# Reading a minibinder interface on a Flavobacterium DUF4296 protein

The target was a DUF4296 domain-containing protein from Flavobacterium: MMKNVSLFITIVAMVISCNKRPVEKPENLIPRDKMVDVIYDLSVLDALKSQRPIYLEQNNINPRTFVFEKYKIDSLQFAKSDQYYASDLTEYKKMYDEVSHRLEERKKEADKALEKQGLQPPSDPDAPMVR

The starting minibinder had 66 residues: MSELAREAVRAVAKMLRNGASEEEVIRALSPIRAEFLERDDFEGIMRVQSLIFRVISIFRRRRRRR

Predicted complex (target, then binder):
């Protein structure tokens, strides 16, 4: 059924047209620093799913729920918290920059560990695997 | 990639072509992510997160040009 896709696009267009409405703070808002941790862990999990899917299967990791179970949060809570933080673009971008910095530090540490073993650090110049 | 994820990518690309601001694009992605969360579509959730990173990068580069 294609009705949901058409409705979805219409809703997105209406949000753009309505302009900057205040977004209410949810009752169970994920604290900012925890939200940064969640986004970071989701990024790490996404990279693992792309690069080492067998590792996830062998360790019985369900990629859809693993992070949410770790932080004791649910999908609705995450969605409402995300919507709230996104309403302040300056702060939201800082949160994403913090995640990017942590991912770069993780890569530097991994590269350094491989160098001590005499191994060439893995390099991924291509876009993430689509297949 | 689900049809909804393809539509999200197209919607972002269309917004960028039409001159949408960084704020407009990022605000539009929140309800799209909420829909993927409702559908329990982790691949879609992560696609939106990747788009957010990319949009931030695109506009940072545009501010550096001319």
């Amino acid at each position: 059924m294609m009705k949901n896709v058409s409705l979805f696009i219409t809703i997105v267009a209406m949000v753009i047209s309505c302009n900057k409405r205040p977004v209410e703070k949810p009752e169970n808002l994920i604290p900012r620093d925890k939200m940064v941790d969640v986004i970071y862990d989701l990024s790490v999990l996404d990279a693992l799913k792309s690069q080492r899917p067998i590792y996830l299967e062998q360790n019985n990791i369900n990629p859809r729920t693993f992070v949410f179970e770790k932080y004791k949060i649910d999908s609705l809570q995450f969605a409402k918290s995300d919507q709230y933080y996104a309403s302040d673009l300056t702060e939201y971008k800082k949160m994403y920059d913090e995640v990017s910095h942590r991912l770069e530090e993780r890569k530097k540490e991994a590269d350094k560990a491989l160098e001590k073993q005499g191994l060439q650090p893995p390099s991924d110049p291509d876009a993430p695997m689509v297949r | 990639m689900s049809e909804l994820a393809r539509e999200a990518v197209r919607a972002v690309a269309k917004m960028l072509r039409n001159g949408a601001s960084e704020e407009e694009v990022i605000r539009a992605l929140s309800p799209i992510r909420a829909e993927f969360l409702e559908r329990d579509d982790f691949e879609g959730i992560m696609r939106v997160q990747s788009l957010i990173f990319r949009v931030i990068s695109i506009f940072r580069r545009r501010r550096r040009r001319r």

The site was mostly helical, mixing the target's apolar and aromatic residues, including Ile39, Leu89, Tyr92 and Tyr96, with charged ones such as Arg64, Asp82 and Lys93. Binder helices 2 and 3 faced it. All structures and binding effects here came from computation rather than measurement.

Each candidate was built from, and compared with, the best design so far, called the parent sequence. Substituted residues belong to the binder, and their contact partners to the target.

## Helix 2 and the start of helix 3

The first candidate was E23R/R27Q/I45L. Glu23 had rested on target Leu89, Arg27 had hydrogen-bonded to the Ser87 backbone, and Ile45 had no steady partner. Next to the parent sequence, this variant was predicted to bind better, and it was carried forward. Arg23 stayed on Leu89, while the other new side chains only grazed the target. These contacts did not explain the gain.

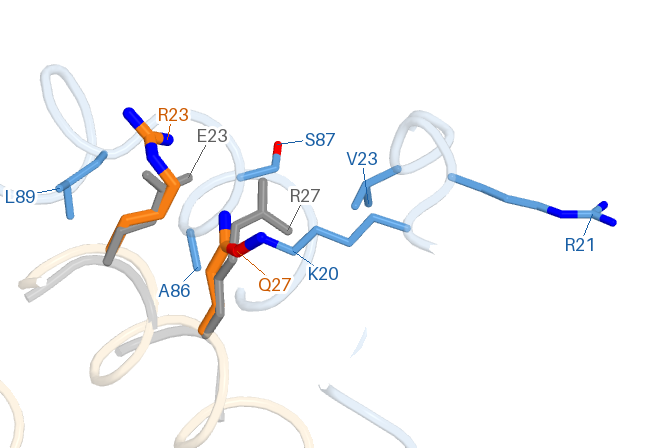
R27Q and E23R near target Ala86, Ser87 and Leu89, with old side chains gray, new ones orange and target residues blue. In every panel, a dashed line is a polar contact in that particular model; a bond that most other predictions lack is treated as absent in the text.

S30V/E43D replaced a serine that brushed target Asp82, Gln83 and Ala86, and a glutamate paired with Lys49. It came out ahead in the predictions and became the parent sequence. Val30 settled against Gln83, while Asp43 kept the salt bridge despite lying near the like-charged Asp46. Added packing from valine may have helped.

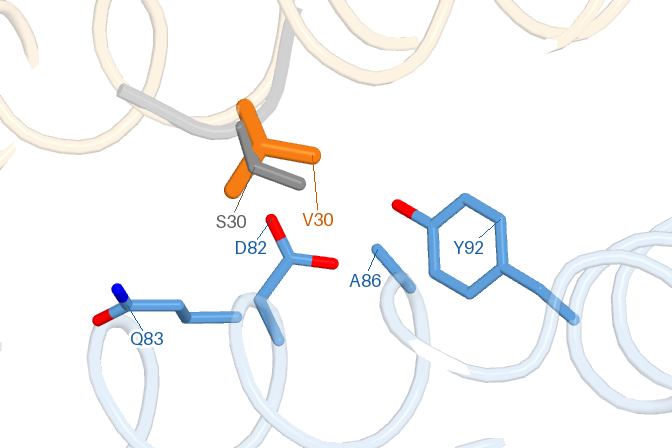
S30V beside target Asp82, Gln83 and Ala86.

## Along helix 3

L4M/A8E/F42A changed two noncontacting residues and Phe42, which lay against target Leu45, Asp46, Lys49, Pro63 and Arg64. Modelling suggested poorer binding. Ala42 only skimmed Asn62 and Arg64, and the binder shifted, plausibly because a methyl group could not fill the ring's space.

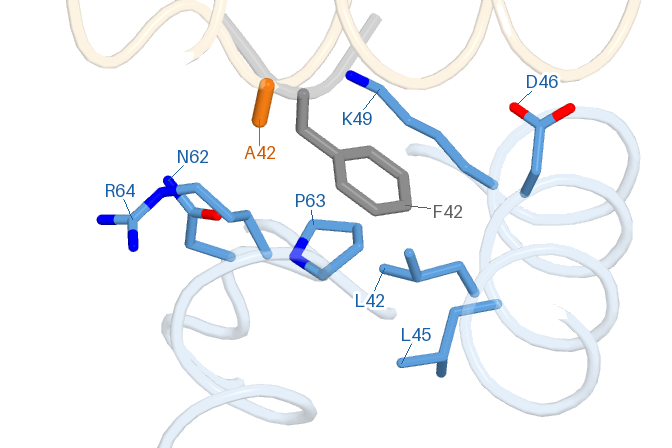
F42A among target Leu45, Asp46, Lys49, Pro63 and Arg64.

In A8L/I32V/F53A, only Phe53 had steady partners: target Tyr96, Val99 and Ser100. Built into the parent sequence, these substitutions loosened predicted binding. Ala53 scarcely reached Tyr96 and the binder moved, pointing to lost aromatic packing as a likely cost.

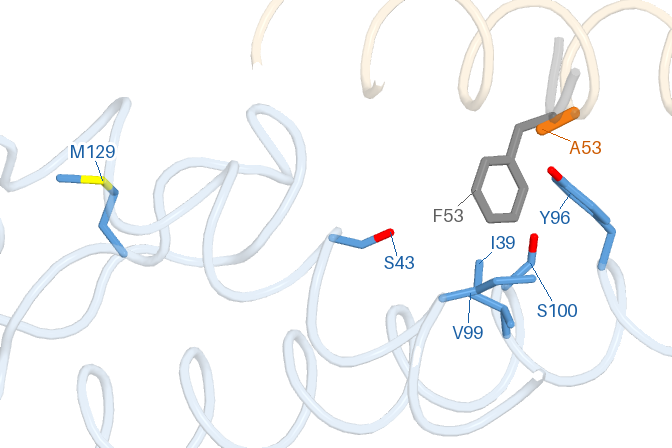
F53A near target Tyr96, Val99 and Ser100.

E7R/F42M/Q49I altered noncontacting Glu7, Phe42 in its patch beside target Arg64, and Gln49, which touched Ile39 and Tyr96 and hydrogen-bonded to Ser43 and the Ile39 backbone. The binder showed a large loss in computed affinity. Met42 met Arg64 and Phe68, Ile49 met target Leu42, and the binding position changed. The loss could not be assigned to any one substitution.

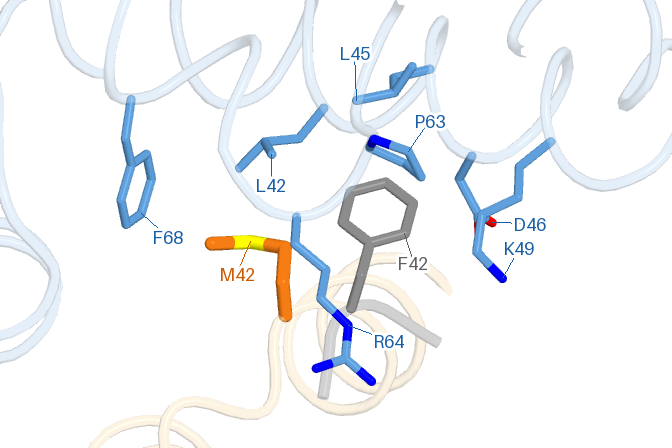
F42M near target Pro63, Arg64 and Phe68.

F42M/I52T/I56F replaced the same phenylalanine and two isoleucines lying on target Tyr96, with Ile56 also touching Lys93. This variant was predicted to bind better and became the parent sequence. Met42 lay on Arg64 and Phe68, Thr52 retained Tyr96, and Phe56 spread across Leu89, Tyr92, Lys93 and Tyr96. Binder Gln49 also gained a hydrogen bond to Tyr96. The broader packing at 56 was a plausible contributor, although it was not isolated.

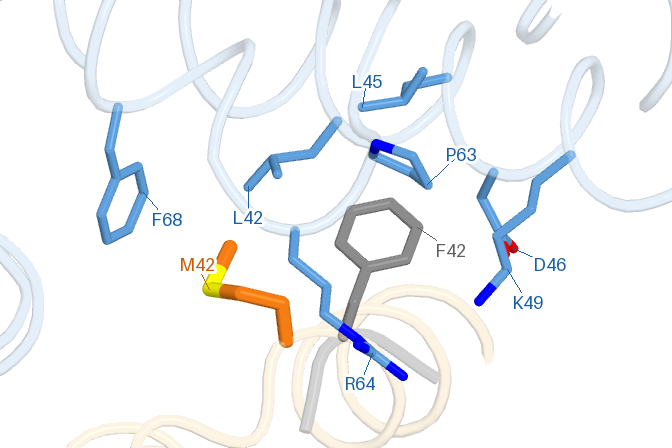
F42M with target Leu42, Arg64 and Phe68.

A8Q/A28Y/M42D changed two noncontacting alanines and the methionine on target Arg64 and Phe68. It was expected to fall behind the parent sequence. Asp42 formed a salt bridge with Arg64 and a hydrogen bond to Asn62, but left Phe68 as the binder shifted. The new polar contacts apparently did not repay the lost apolar packing.

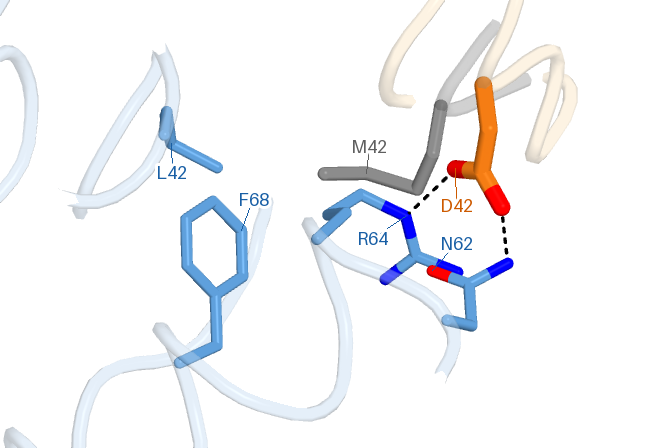
M42D near target Asn62, Arg64 and Phe68.

F53G/R60E removed the ring lying on target Ile39, Tyr96 and Val99 and reversed a charge paired with Asp97. The calculations suggested much poorer binding. Gly53 hardly touched Tyr96, and Glu60 had no steady partner. Glycine probably left a cavity and may also have destabilized the helix.

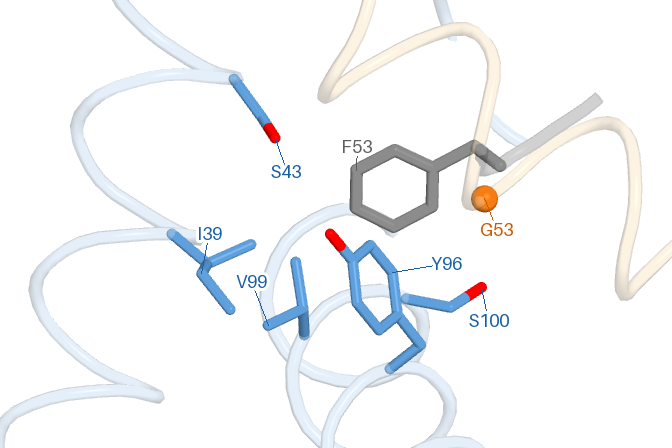
F53G facing target Ile39, Tyr96 and Val99.

## Polar contacts on helices 2 and 3

R33M/S57E replaced Arg33, which formed a salt bridge with target Asp82 and a hydrogen bond to Tyr92, along with noncontacting Ser57. The pair weakened modelled binding. Met33 only brushed Phe78, Asp82 and Tyr96. Methionine offered length without charge or a hydrogen-bond donor, which likely suited this spot poorly.

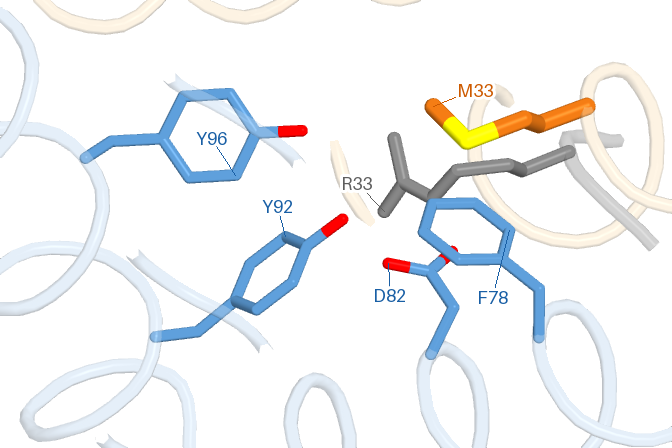
R33M among target Phe78, Asp82, Tyr92 and Tyr96.

E35K/R60A changed noncontacting Glu35 and the arginine paired with target Asp97. Predicted affinity stayed about level, and the parent sequence was retained. Neither new residue held a steady contact, while binder Asp40 gained a hydrogen bond to Ser75. The lost salt bridge seemed dispensable, as ion pairs competing with water often are.

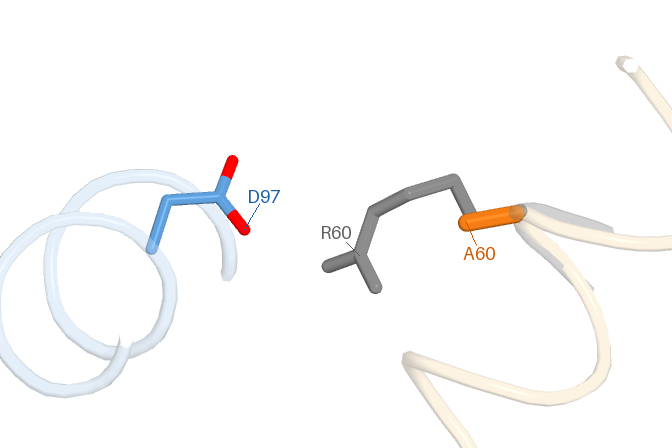
R60A beside target Asp97.

A11V/I32A/Q49I altered two noncontacting residues and the glutamine hydrogen-bonded to target Tyr96. This variant was predicted to bind far worse than the parent sequence. Ile49 rested on Leu42 and Tyr96 without that bond. The contacts alone did not explain so large a drop, and the other substitutions might have disturbed the binder's own fold.

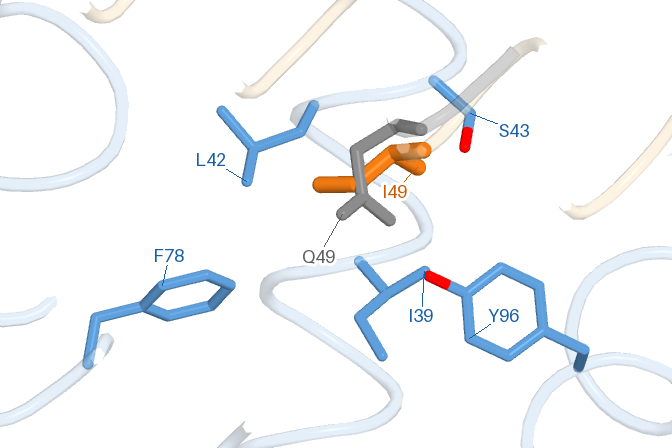
Q49I near target Ile39, Leu42 and Tyr96.

## The surface around target Tyr96

F53Y/F56Y added hydroxyls to both rings on target Tyr96, one also touching Ile39 and Val99, the other Leu89, Tyr92 and Lys93. It came out far behind in the predictions. Tyr53 moved to Ser100 and Leu103, while Tyr56 lost Leu89 and Tyr92. The hydroxyls may have been hard to accommodate in the original packing.

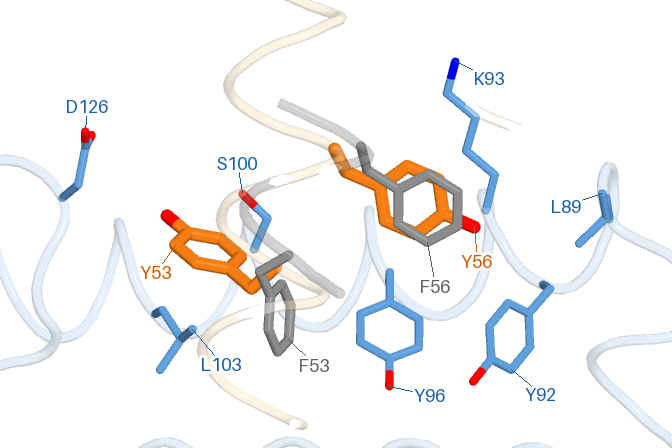
F53Y and F56Y with target Leu89, Tyr92, Tyr96 and Leu103.

L4V/Q49I/F53G changed noncontacting Leu4 and two partners of target Tyr96, one hydrogen-bonded and one aromatic. Modelling indicated much poorer binding. Ile49 lay against Leu42 and Phe78, but Gly53 scarcely reached Tyr96, again consistent with a need for the ring.

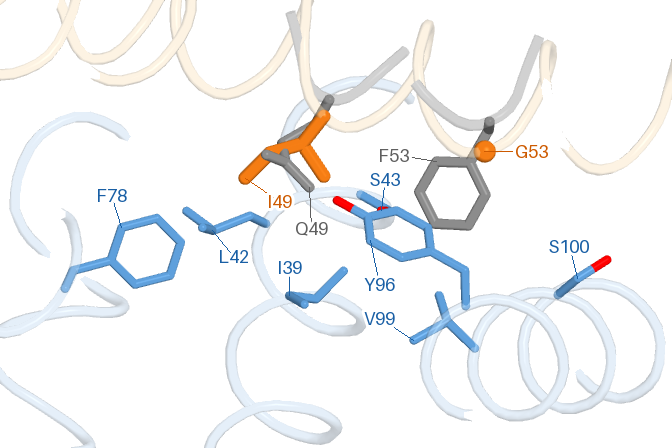
Q49I and F53G near target Leu42, Phe78 and Tyr96.

V30K/F53Y replaced the valine on target Gln83 and the phenylalanine on Ile39, Tyr96 and Val99. Together they greatly loosened predicted binding. The binder shifted, Lys30 only grazed Ala86 and Ser87, and Tyr53 touched Tyr96 and Leu103. Tyrosine had again left Ile39 and Val99, suggesting that aromatic character alone was insufficient.

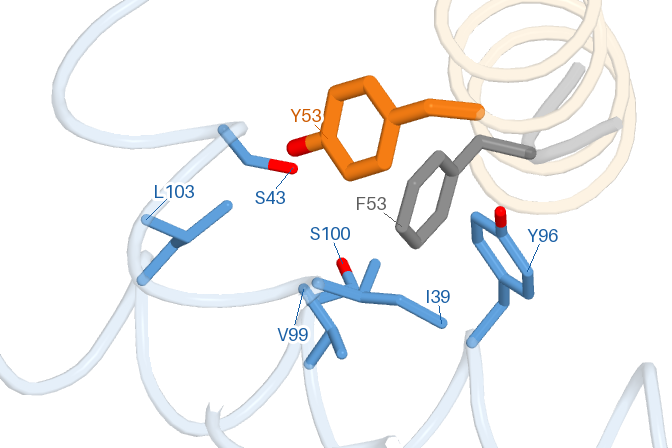
F53Y among target Ile39, Tyr96, Val99 and Leu103.

Q49I/S50A/F53G changed Gln49 and Phe53, both on target Tyr96, and Ser50, which had no steady partner. The binder lost computed affinity. Ile49 met Leu42 and Phe78, Ala50 brushed Asp46, and Gly53 made little contact. The missing ring was again a likely cost, though the drop was milder than with L4V/Q49I/F53G.

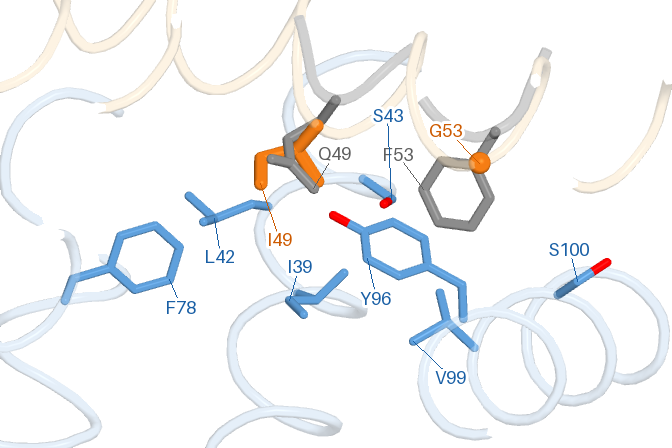
Q49I and F53G with target Ile39, Leu42 and Tyr96.

A28Y/R33K/F53A altered noncontacting Ala28, the arginine on target Asp82 and Tyr92, and the ring on Ile39, Tyr96 and Val99. It was expected to trail the parent sequence. In the shifted complex, Lys33 kept the salt bridge and hydrogen-bonded to both tyrosines, whereas Ala53 retained only Tyr96. Reduced packing at 53 seemed the likelier cause.

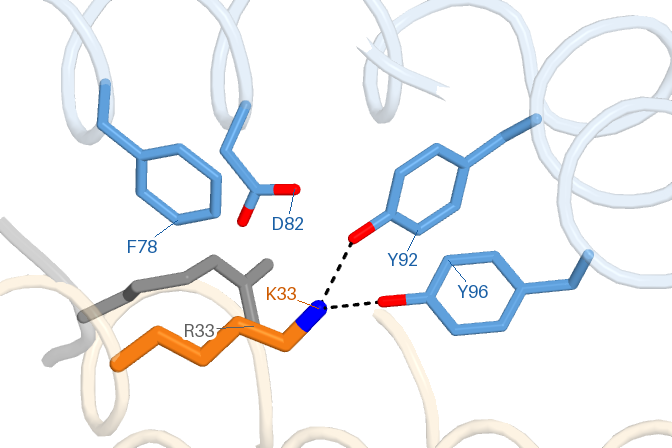
R33K near target Asp82, Tyr92 and Tyr96.

## From target Lys93 across to Leu42

L4I/E22K/R63K changed noncontacting Leu4 and two neighbours of target Lys93: Glu22, which formed a salt bridge with it, and the like-charged Arg63. Computation suggested far poorer binding. Lys22 only skimmed Leu89 and Lys93, and Lys63 had no steady contact. Reversing the charge at 22 probably turned attraction into repulsion.

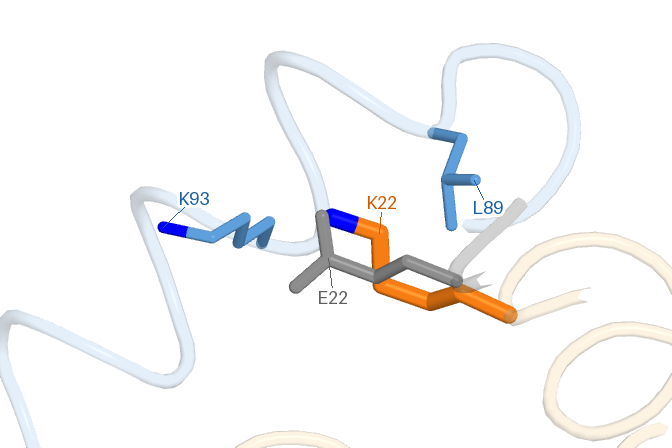
E22K beside target Leu89 and Lys93.

R23F/F56Q replaced the arginine on target Leu89 and the ring spanning Leu89, Tyr92, Lys93 and Tyr96. These substitutions sharply weakened modelled binding. Phe23 moved onto Lys93, while Gln56 kept Tyr96 and hydrogen-bonded to Asp97 and Ser100. Those bonds apparently could not make up for the ring's broad coverage.

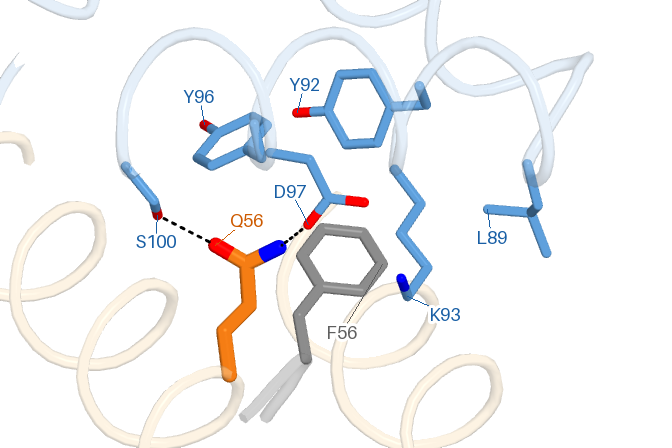
F56Q among target Leu89, Tyr92, Tyr96, Asp97 and Ser100.

A28Y/Q49I/S50A changed two noncontacting residues and the glutamine bonded to target Tyr96. It was predicted to bind about as well as the parent sequence, which was retained. Ile49 rested on Leu42 and Ala50 brushed Asp46. The glutamine's hydrogen bond therefore seemed replaceable in this setting. Ala50 may have compensated, but was never tested alone.

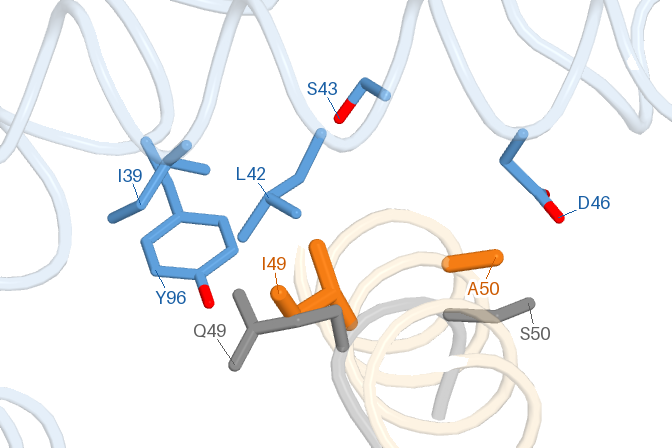
Q49I and S50A near target Leu42, Asp46 and Tyr96.

## The whole interface

The best design carried E23R/R27Q/S30V/F42M/E43D/I45L/I52T/I56F. Its interface was modelled with confidence, and its predicted binding was far better than at the start.

Its sequence was: MSELAREAVRAVAKMLRNGASEREVIQALVPIRAEFLERDDMDGLMRVQSLTFRVFSIFRRRRRRR

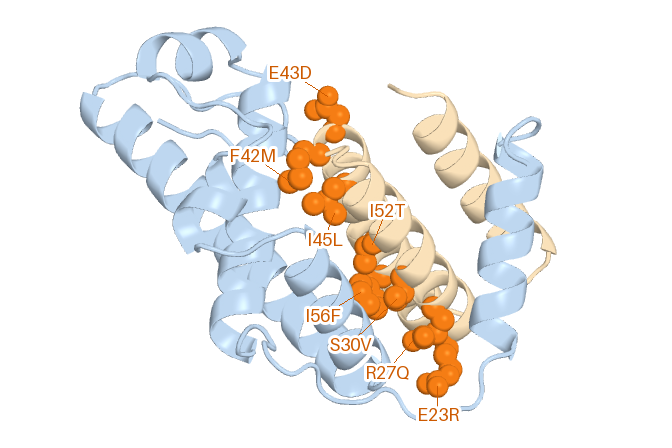
The final complex, with the target pale blue, the binder pale orange and side chains differing from the start as orange spheres.

Because substitutions came in groups, preferences at single positions remained inferences. The predictions favored phenylalanine at binder positions 53 and 56, covering target Tyr96 and its apolar neighbours. They also favored an acid at 22 facing Lys93, a positive hydrogen-bond donor at 33 facing Asp82, valine at 30, and a sizeable apolar side chain at 42. Arg60 appeared dispensable, and isoleucine at 49 held level in only one combination. The predictions argued against shrinking or adding polarity to the rings at 53 and 56, placing alanine or aspartate at 42, removing the charge at 33, or reversing it at 22.